Client: A leucine on one strand of my target lies among several of my nanobody's side chains in the starting model. The target is MazF, a toxin-family protein from Methanosarcinaceae.

Target: MVHKGNIVIIPFPFTDNNNTKLRPAIAVSDQMRQDVILCQVTFRKPADNCAVWFSDSDLSEGALRQGSWIRVNKIFTMDSSNILKIIGTVHIKKQKEIQDKLLKLFL

Starting nanobody: QVQLVESGGGLVQAGGSLRLSCAASGSISRFLFMGWYRQAPGKERELVAAIDNDGTTRYYADSVKGRFTISRDNAKNTVYLQMNSLKPEDTAVYYCAAFEGPILREYWGQGTQVTVSS

A model of the two together, with the target as the first chain:
């Protein structure tokens, strides 16, 4: 079962690319029946200022080799059966930071 | 840097079988996932199968489920793709890929051609 703050690996064709690749993402909702809401994760700093930085010190479970960006504007719903693996979890403090940035998109 | 070398490609008639191998120059136990992608002429590269670091999670594209099997041998630093009941639409260059986690650095082989004749 997937929970808010889980870092996951998915097989995903992102919207500007019709390739299917393994990509990291982060759950920004708890699982709702079979659905979960995810945001993309990337190594490269996006130009759009709609991202939250996180590093190994922000994890309650798992490990990172380097910091990465959570793109709160790259949000999508996925059937949880397509999640291949949960590889970590961010701490509640970082989860709140993500939530705050996500809410600001609508304010 | 890790090098990945594919082998086992070739020409085969429809209904036949091939086994692809991907040998790594170093230990594969550190990769979160290893897998196989394919690219047919004029198409984008697509994920075919993937296997995680301890072999408990395996992914198959819908087009190959029941026909292809991914496996790994950590002692030989090798990942295999057994391809059965091959169809002409399986014709592609097959690439081995490795993903160092959890934020994925990608390593790619040079590819091996698989051609399935009708």
């Amino acid at each position: 079962m997937v929970h808010k703050g889980n870092i996951v690996i998915i097989p995903f064709p992102f919207t500007d690319n019709n390739n299917t690749k393994l990509r990291p993402a982060i759950a920004v909702s708890d699982q709702m029946r079979q659905d979960v809401i995810l945001c993309q994760v990337t190594f490269r700093k996006p130009a759009d200022n709609c991202a939250v930085w996180f590093s190994d010190s922000d994890l309650s479970e798992g490990a990172l080799r380097q910091g990465s960006w959570i793109r709160v504007n790259k949000i999508f719903t996925m059937d949880s059966s397509n999640i291949l693996k949960i590889i970590g979890t961010v701490h509640i403090k970082k989860q709140k930071e993500i939530q705050d940035k996500l809410l600001k998109l609508f304010l | 840097q890790v090098q990945l070398v594919e082998s086992g490609g070739g020409l085969v008639q429809a209904g036949g079988s091939l086994r692809l191998s991907c040998a790594a120059s170093g230990s594969i136990s550190r990769f979160l996932f290893m897998g196989w992608y394919r690219q047919a002429p004029g198409k984008e590269r697509e994920l075919v199968a993937a296997i995680d670091n301890d072999g408990t999670t395996r992914y198959y594209a819908d087009s190959v489920k029941g026909r292809f099997t991914i496996s790994r041998d950590n002692a030989k630093n090798t990942v295999y793709l057994q391809m059965n009941s091959l169809k002409p639409e399986d014709t592609a260059v097959y690439y081995c890929a490795a993903f160092e986690g959890p934020i994925l650095r990608e390593y790619w082989g040079q590819g091996t051609q698989v051609t399935v004749s009708s």

Consultant: That is the target's Leu22, numbering sequentially along each chain rather than by an antibody scheme. Every structure and outcome here is a model's prediction, untested by experiment. Each variant makes swaps in the template, the best nanobody so far.

Client: Can I order Glu100Tyr, Leu104Val and Glu106Gln without losing binding?

Consultant: No, predicted binding drops sharply. In the template, these CDR3 glutamates form salt bridges with the target's Arg65 and Arg23, while Leu104 rests against its Ile9, Leu22 and Pro24. The variant cannot be placed reliably, so lost charge and reduced hydrophobic bulk are only suspects.

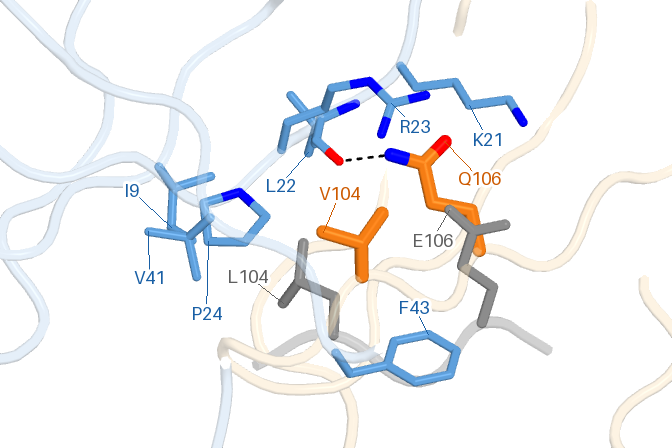
Leu104Val and Glu106Gln near the target's Leu22, Arg23 and Pro24, with old side chains gray, new ones orange and target residues blue. Each close-up shows one of several predicted models, with close polar atoms joined by dashes; the text goes by what most predictions agree on, which may be fewer bonds.

Client: Is Asn53Ser with Tyr59Leu worth synthesizing if my goal is tighter predicted binding?

Consultant: No, it is predicted to bind far worse. In CDR2, Asn53 only grazes the target's Lys85, but Tyr59 lies against its Pro11 and Leu84. Aromatic rings suit proline, so losing this one may hurt, though the variant's position is uncertain.

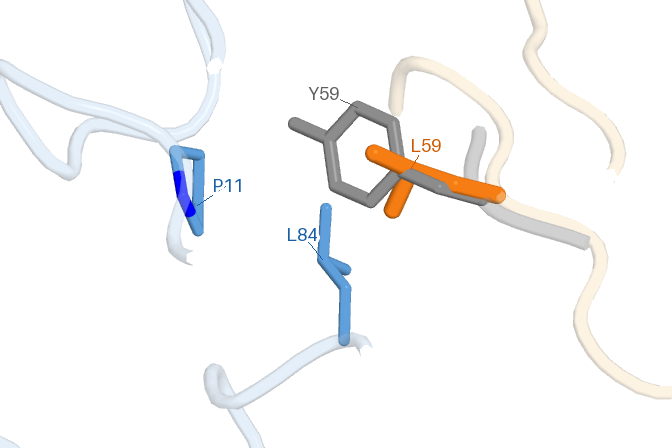
Tyr59Leu beside the target's Pro11 and Leu84.

Client: How do Leu32Gln, Tyr59Val and Gly101Tyr affect recognition?

Consultant: Predicted recognition suffers. Leu32 in CDR1 trades a hydrophobic fit against the target's Ile9 and Ile87 for a polar amide, position 59 loses its ring, and CDR3's Gly101 gains bulk. Without a dependable model of the complex, I cannot separate them.

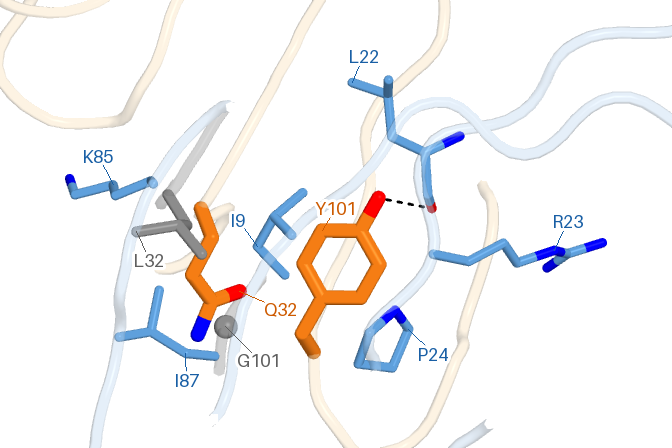
Gly101Tyr and Leu32Gln, with the target's Ile9, Leu22, Lys85 and Ile87.

Client: Can I safely order Ala50Trp, Phe99Trp and Leu104Phe?

Consultant: No, computed binding falls steeply. Ala50 in CDR2 skims the target's Leu22, and Phe99 and Leu104 in CDR3 already press against it. Enlarging them all may crowd that leucine, although no trustworthy arrangement emerges to show it.

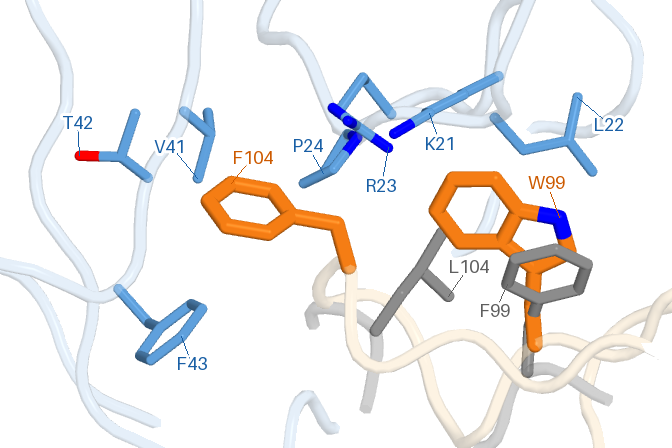
Leu104Phe and Phe99Trp near the target's Leu22, Arg23 and Pro24.

Client: Is Asp52Trp, Thr57Leu and Ile103Trp worth making?

Consultant: No, much weaker binding is expected. The swaps remove Asp52's salt bridge to the target's Lys85, enlarge Thr57 beside its Leu84, and put a double ring where Ile103 meets its Pro24, Phe43 and Leu64. Lost charge or crowding could be responsible, but the variant's placement is unresolved.

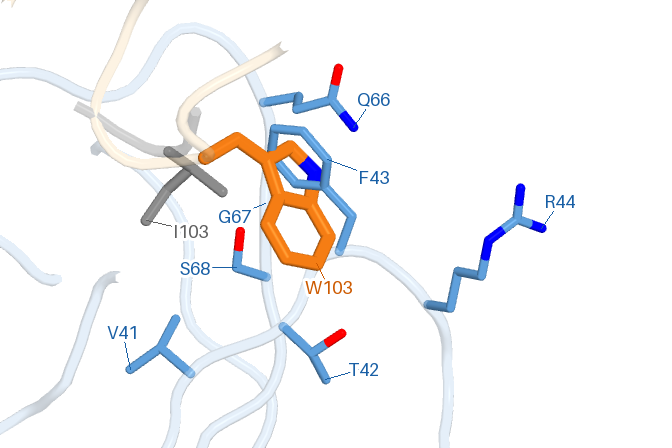
Ile103Trp laid onto the earlier design's pose, near the target's Phe43, Gln66 and Ser68.

Client: What do Thr57Tyr and Gly101Asp do to recognition?

Consultant: It suffers badly in the prediction. Thr57 touches the target's Leu84, and Gly101 brushes its Arg65. An aspartate near arginine sounds attractive, but glycine permits backbone bends that other residues resist. That is conjecture, since the variant has no reliable docking.

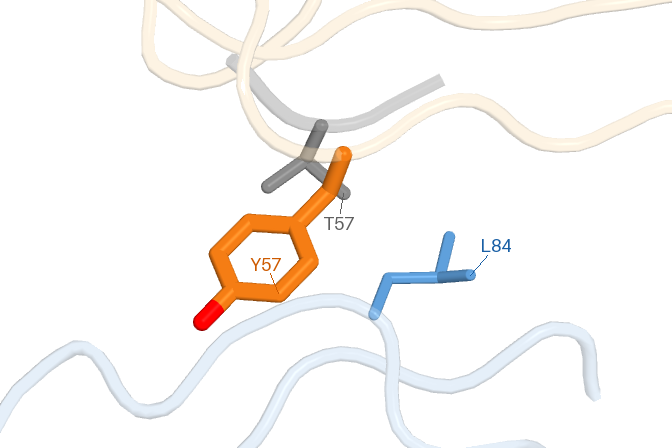
Thr57Tyr beside the target's Leu84.

Client: Can I order Phe33Val, Pro102Thr and Ile103Thr without losing binding?

Consultant: Yes, binding is predicted to improve greatly, and this becomes the template. Val33 in CDR1 keeps phenylalanine's contacts with the target's Ile9, Leu22 and Leu84 but clears its Lys85, which gains a salt bridge from the binder's Asp54. Unlike proline, Thr102 has a backbone NH and a hydroxyl, and it hydrogen-bonds to the target's Arg65, including backbone to backbone. Thr103 leaves isoleucine's hydrophobic patch for that arginine too. The swaps share the credit.

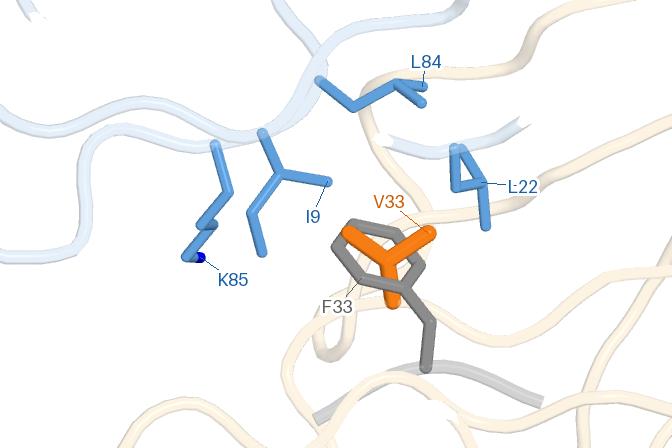
Phe33Val among the target's Ile9, Leu22, Leu84 and Lys85.

Client: Is Asp52Glu, Asp54Ser and Tyr59Trp worth synthesizing?

Consultant: Probably not; predicted binding looks unchanged. Glu52 keeps the salt bridge to the target's Lys85 and reaches its Leu84, while Ser54 gives up its own bridge. Trp59 stays on the target's Pro11 and adds Thr20. Gains may offset losses, and the template stands.

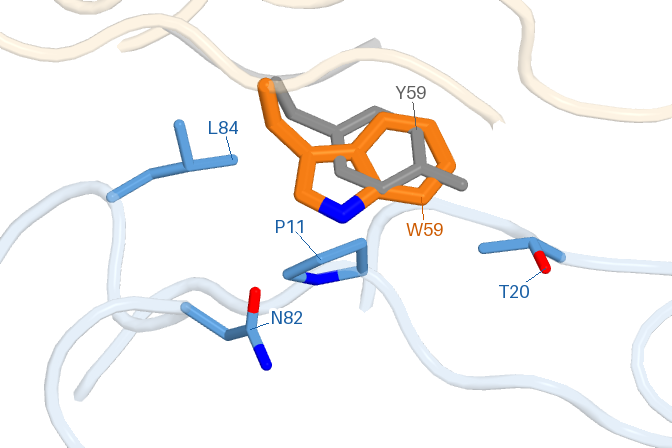
Tyr59Trp near the target's Pro11, Thr20 and Leu84.

Client: Help me understand the effect of Thr57Lys and Thr102Gly on recognition.

Consultant: Predicted recognition improves, and both carry forward. Lys57 still touches the target's Leu84, plausibly through its hydrocarbon stem. Gly102 loses the side-chain hydrogen bond but bonds to the backbone of the target's Gln66 as well as Arg65. Flexibility may help the backbones pair, though neither swap is isolated.

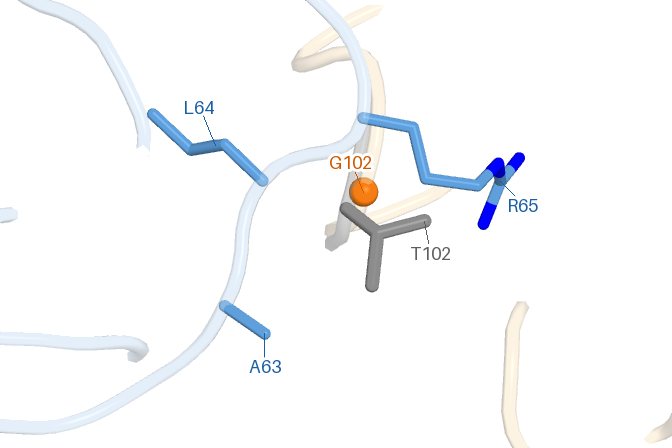
Thr102Gly beside the target's Ala63, Leu64 and Arg65.

Client: Can I order Leu104Lys and Glu106His without worry?

Consultant: No, modelled binding drops a long way. Leu104 now sits against the target's Pro24 and Leu64, and Glu106 against its Leu22; both replacements make only glancing contact. The salt bridges to the target's Lys85 also vanish. A charge probably suits leucine's hydrophobic spot poorly.

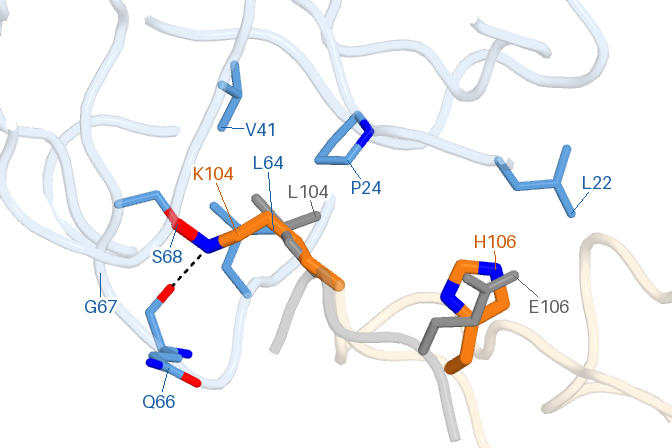
Leu104Lys and Glu106His near the target's Leu22, Pro24 and Leu64.

Client: Would Phe31Tyr, Gly102Thr and Arg105Glu be worth making?

Consultant: Probably not; modelled binding stays about level. Tyr31 in CDR1 reaches the target's Lys85 and Ile87, where phenylalanine has no stable contact. Thr102 keeps the backbone bond to the target's Arg65 but not Gln66, and Glu105 leaves its Phe43. The salt bridges to the target's Lys85 go too, perhaps cancelling any gain.

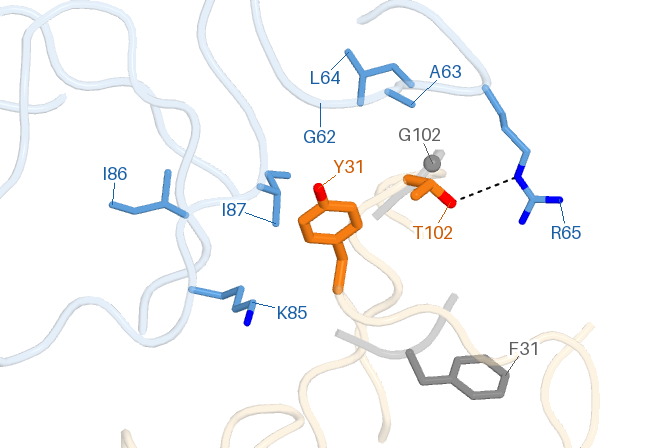
Gly102Thr and Phe31Tyr, with the target's Arg65, Lys85 and Ile87.

Client: How is recognition affected by Leu32Asp, Phe99Tyr and Gly102Thr?

Consultant: It looks essentially the same in the model, so the template stays. Asp32 touches the target's Ile87 as leucine does, Tyr99 keeps a ring against its Ile9 and Pro24, and Thr102 holds the backbone bond to its Arg65. The binder's Asp52 loses its salt bridge, apparently at little net cost.

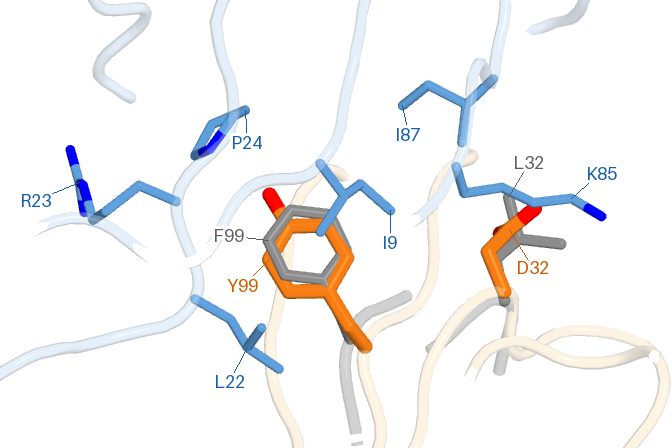
Phe99Tyr and Leu32Asp near the target's Ile9, Pro24 and Ile87.

Client: Can I order Leu32Pro, Asp54Thr and Gly102Thr without losing binding?

Consultant: Yes, binding is expected to improve, making this the template. Pro32 adds the target's Ile9 to leucine's Ile87 contact and may stiffen CDR1. Thr54 surrenders its salt bridge to the target's Lys85. Thr102 nestles against the target's Arg65, with both backbone and side-chain hydrogen bonds. Gly102Thr also appears in variants with no predicted gain, so I cannot credit it alone.

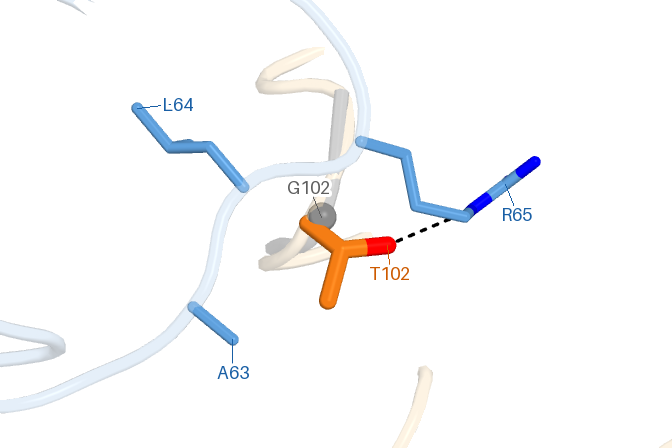
Gly102Thr beside the target's Ala63, Leu64 and Arg65.

Client: Is Pro32Glu, Phe99Leu and Thr102Val worth synthesizing?

Consultant: No, it is predicted to bind worse. Glu32 moves off the target's Ile9 toward Lys85. Leu99 retains the target's Ile9 but loses the ring's reach across Leu22, Arg23 and Pro24. Val102 keeps the backbone bond to the target's Arg65 but lacks threonine's hydroxyl. Any of these could contribute.

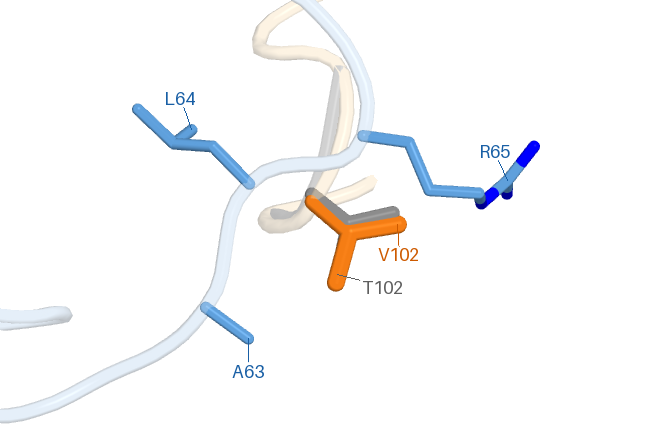
Thr102Val beside the target's Ala63, Leu64 and Arg65.

Client: What do Val33Leu and Asn53Gln mean for recognition?

Consultant: Predicted recognition suffers severely. Gln53 preserves asparagine's hydrogen bond to the target's Lys85. Leu33 keeps valine's contacts but also reaches that lysine, as Phe33 does in the starting design. The binder's Asp52 loses its salt bridge, and Phe99 slips off the target's Pro24. I infer that extra bulk displaces the binder, though either swap could do it.

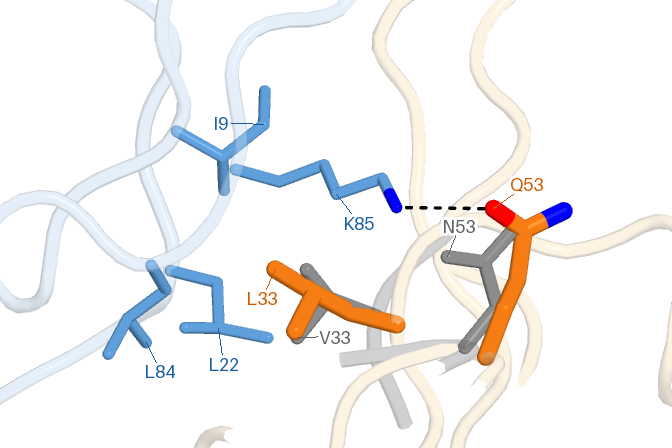
Val33Leu and Asn53Gln near the target's Ile9, Leu22, Leu84 and Lys85.

Client: Can I safely order Phe99His and Leu104Thr?

Consultant: No, a large drop in binding is expected. His99 merely brushes the target's Leu22, and Thr104 leaves its Pro24 and Leu64. The binder's Thr102 also loses its backbone bond to the target's Arg65. Smaller, more polar side chains seem unable to anchor CDR3 on this hydrophobic surface.

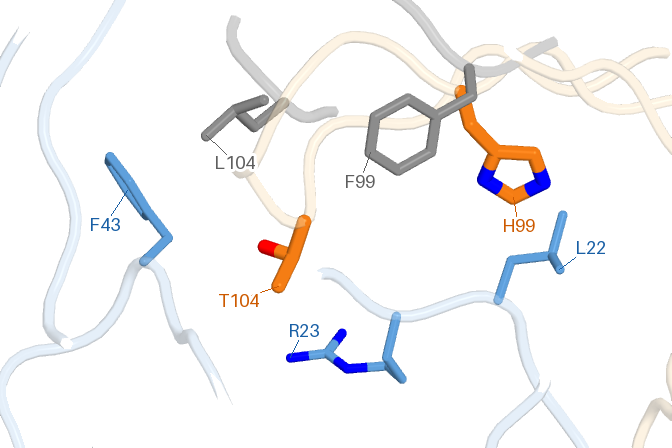
Leu104Thr and Phe99His, with the old binder laid onto the new pose, near the target's Leu22, Arg23 and Phe43.

Client: Is Val33Lys with Tyr59His worth making for tighter predicted binding?

Consultant: No, it is expected to bind far worse. Lysine puts a charge where valine meets the target's Ile9, Leu22 and Leu84, and histidine offers its Pro11 a smaller, more polar ring. Burying a charge would be costly, but the modelled complex is too uncertain to confirm that.

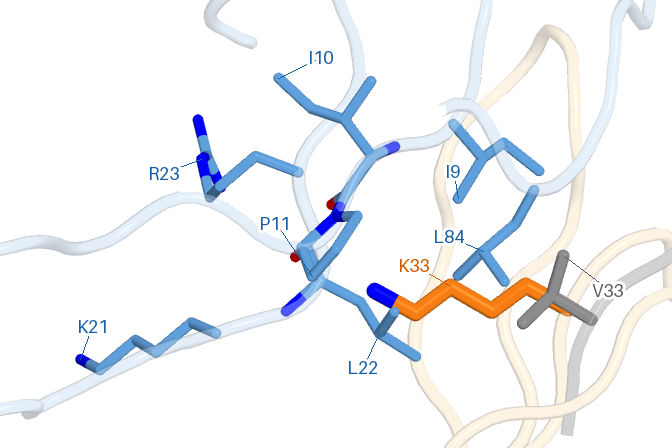
Val33Lys laid onto the earlier design's pose, near the target's Ile9, Leu22 and Leu84.

Client: Which design comes out best overall?

Consultant: The current template, carrying Leu32Pro, Phe33Val, Asp54Thr, Thr57Lys, Pro102Thr and Ile103Thr. Its interface is confidently modelled, and it is predicted to bind far better than the start.

Final nanobody: QVQLVESGGGLVQAGGSLRLSCAASGSISRFPVMGWYRQAPGKERELVAAIDNTGTKRYYADSVKGRFTISRDNAKNTVYLQMNSLKPEDTAVYYCAAFEGTTLREYWGQGTQVTVSS

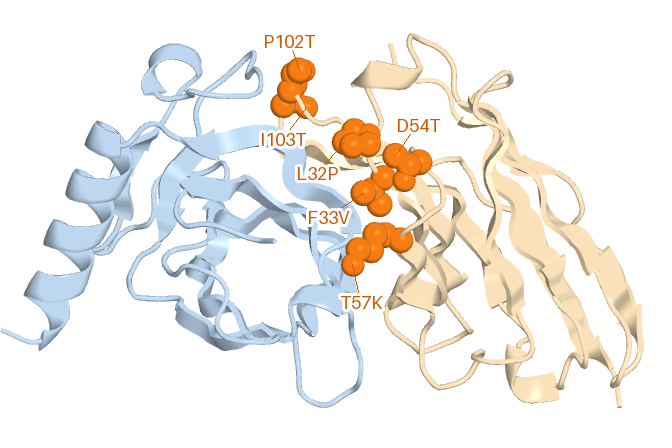
The whole final complex, with the target pale blue, the binder pale orange and side chains that differ from the start as orange spheres.

Client: So what does this target want from a binder?

Consultant: The predictions favor close hydrophobic cover of the target's Ile9, Leu22, Pro24 and Leu84. On the binder, that means compact valine at 33, phenylalanine or tyrosine at 99, and leucine at 104, with proline at 32 reaching the target's Ile87. Tyrosine or tryptophan at 59 suits the target's Pro11. The framework's Tyr37 and Leu47, never varied, hydrogen-bond to the target's backbone at Leu22 and Thr20.

Around that core, they favor threonine or glycine at 102, pairing with the backbone of the target's Arg65, alongside Thr103 and a salt bridge from Glu100. The binder's Asp52 and Asn53 engage the target's Lys85, while an acid at 54 looks dispensable.

They argue against extra bulk or charge at 33, small side chains at 59 or 99, polar ones at 104, and replacing Gly101. Because swaps always come in groups, each preference remains an inference.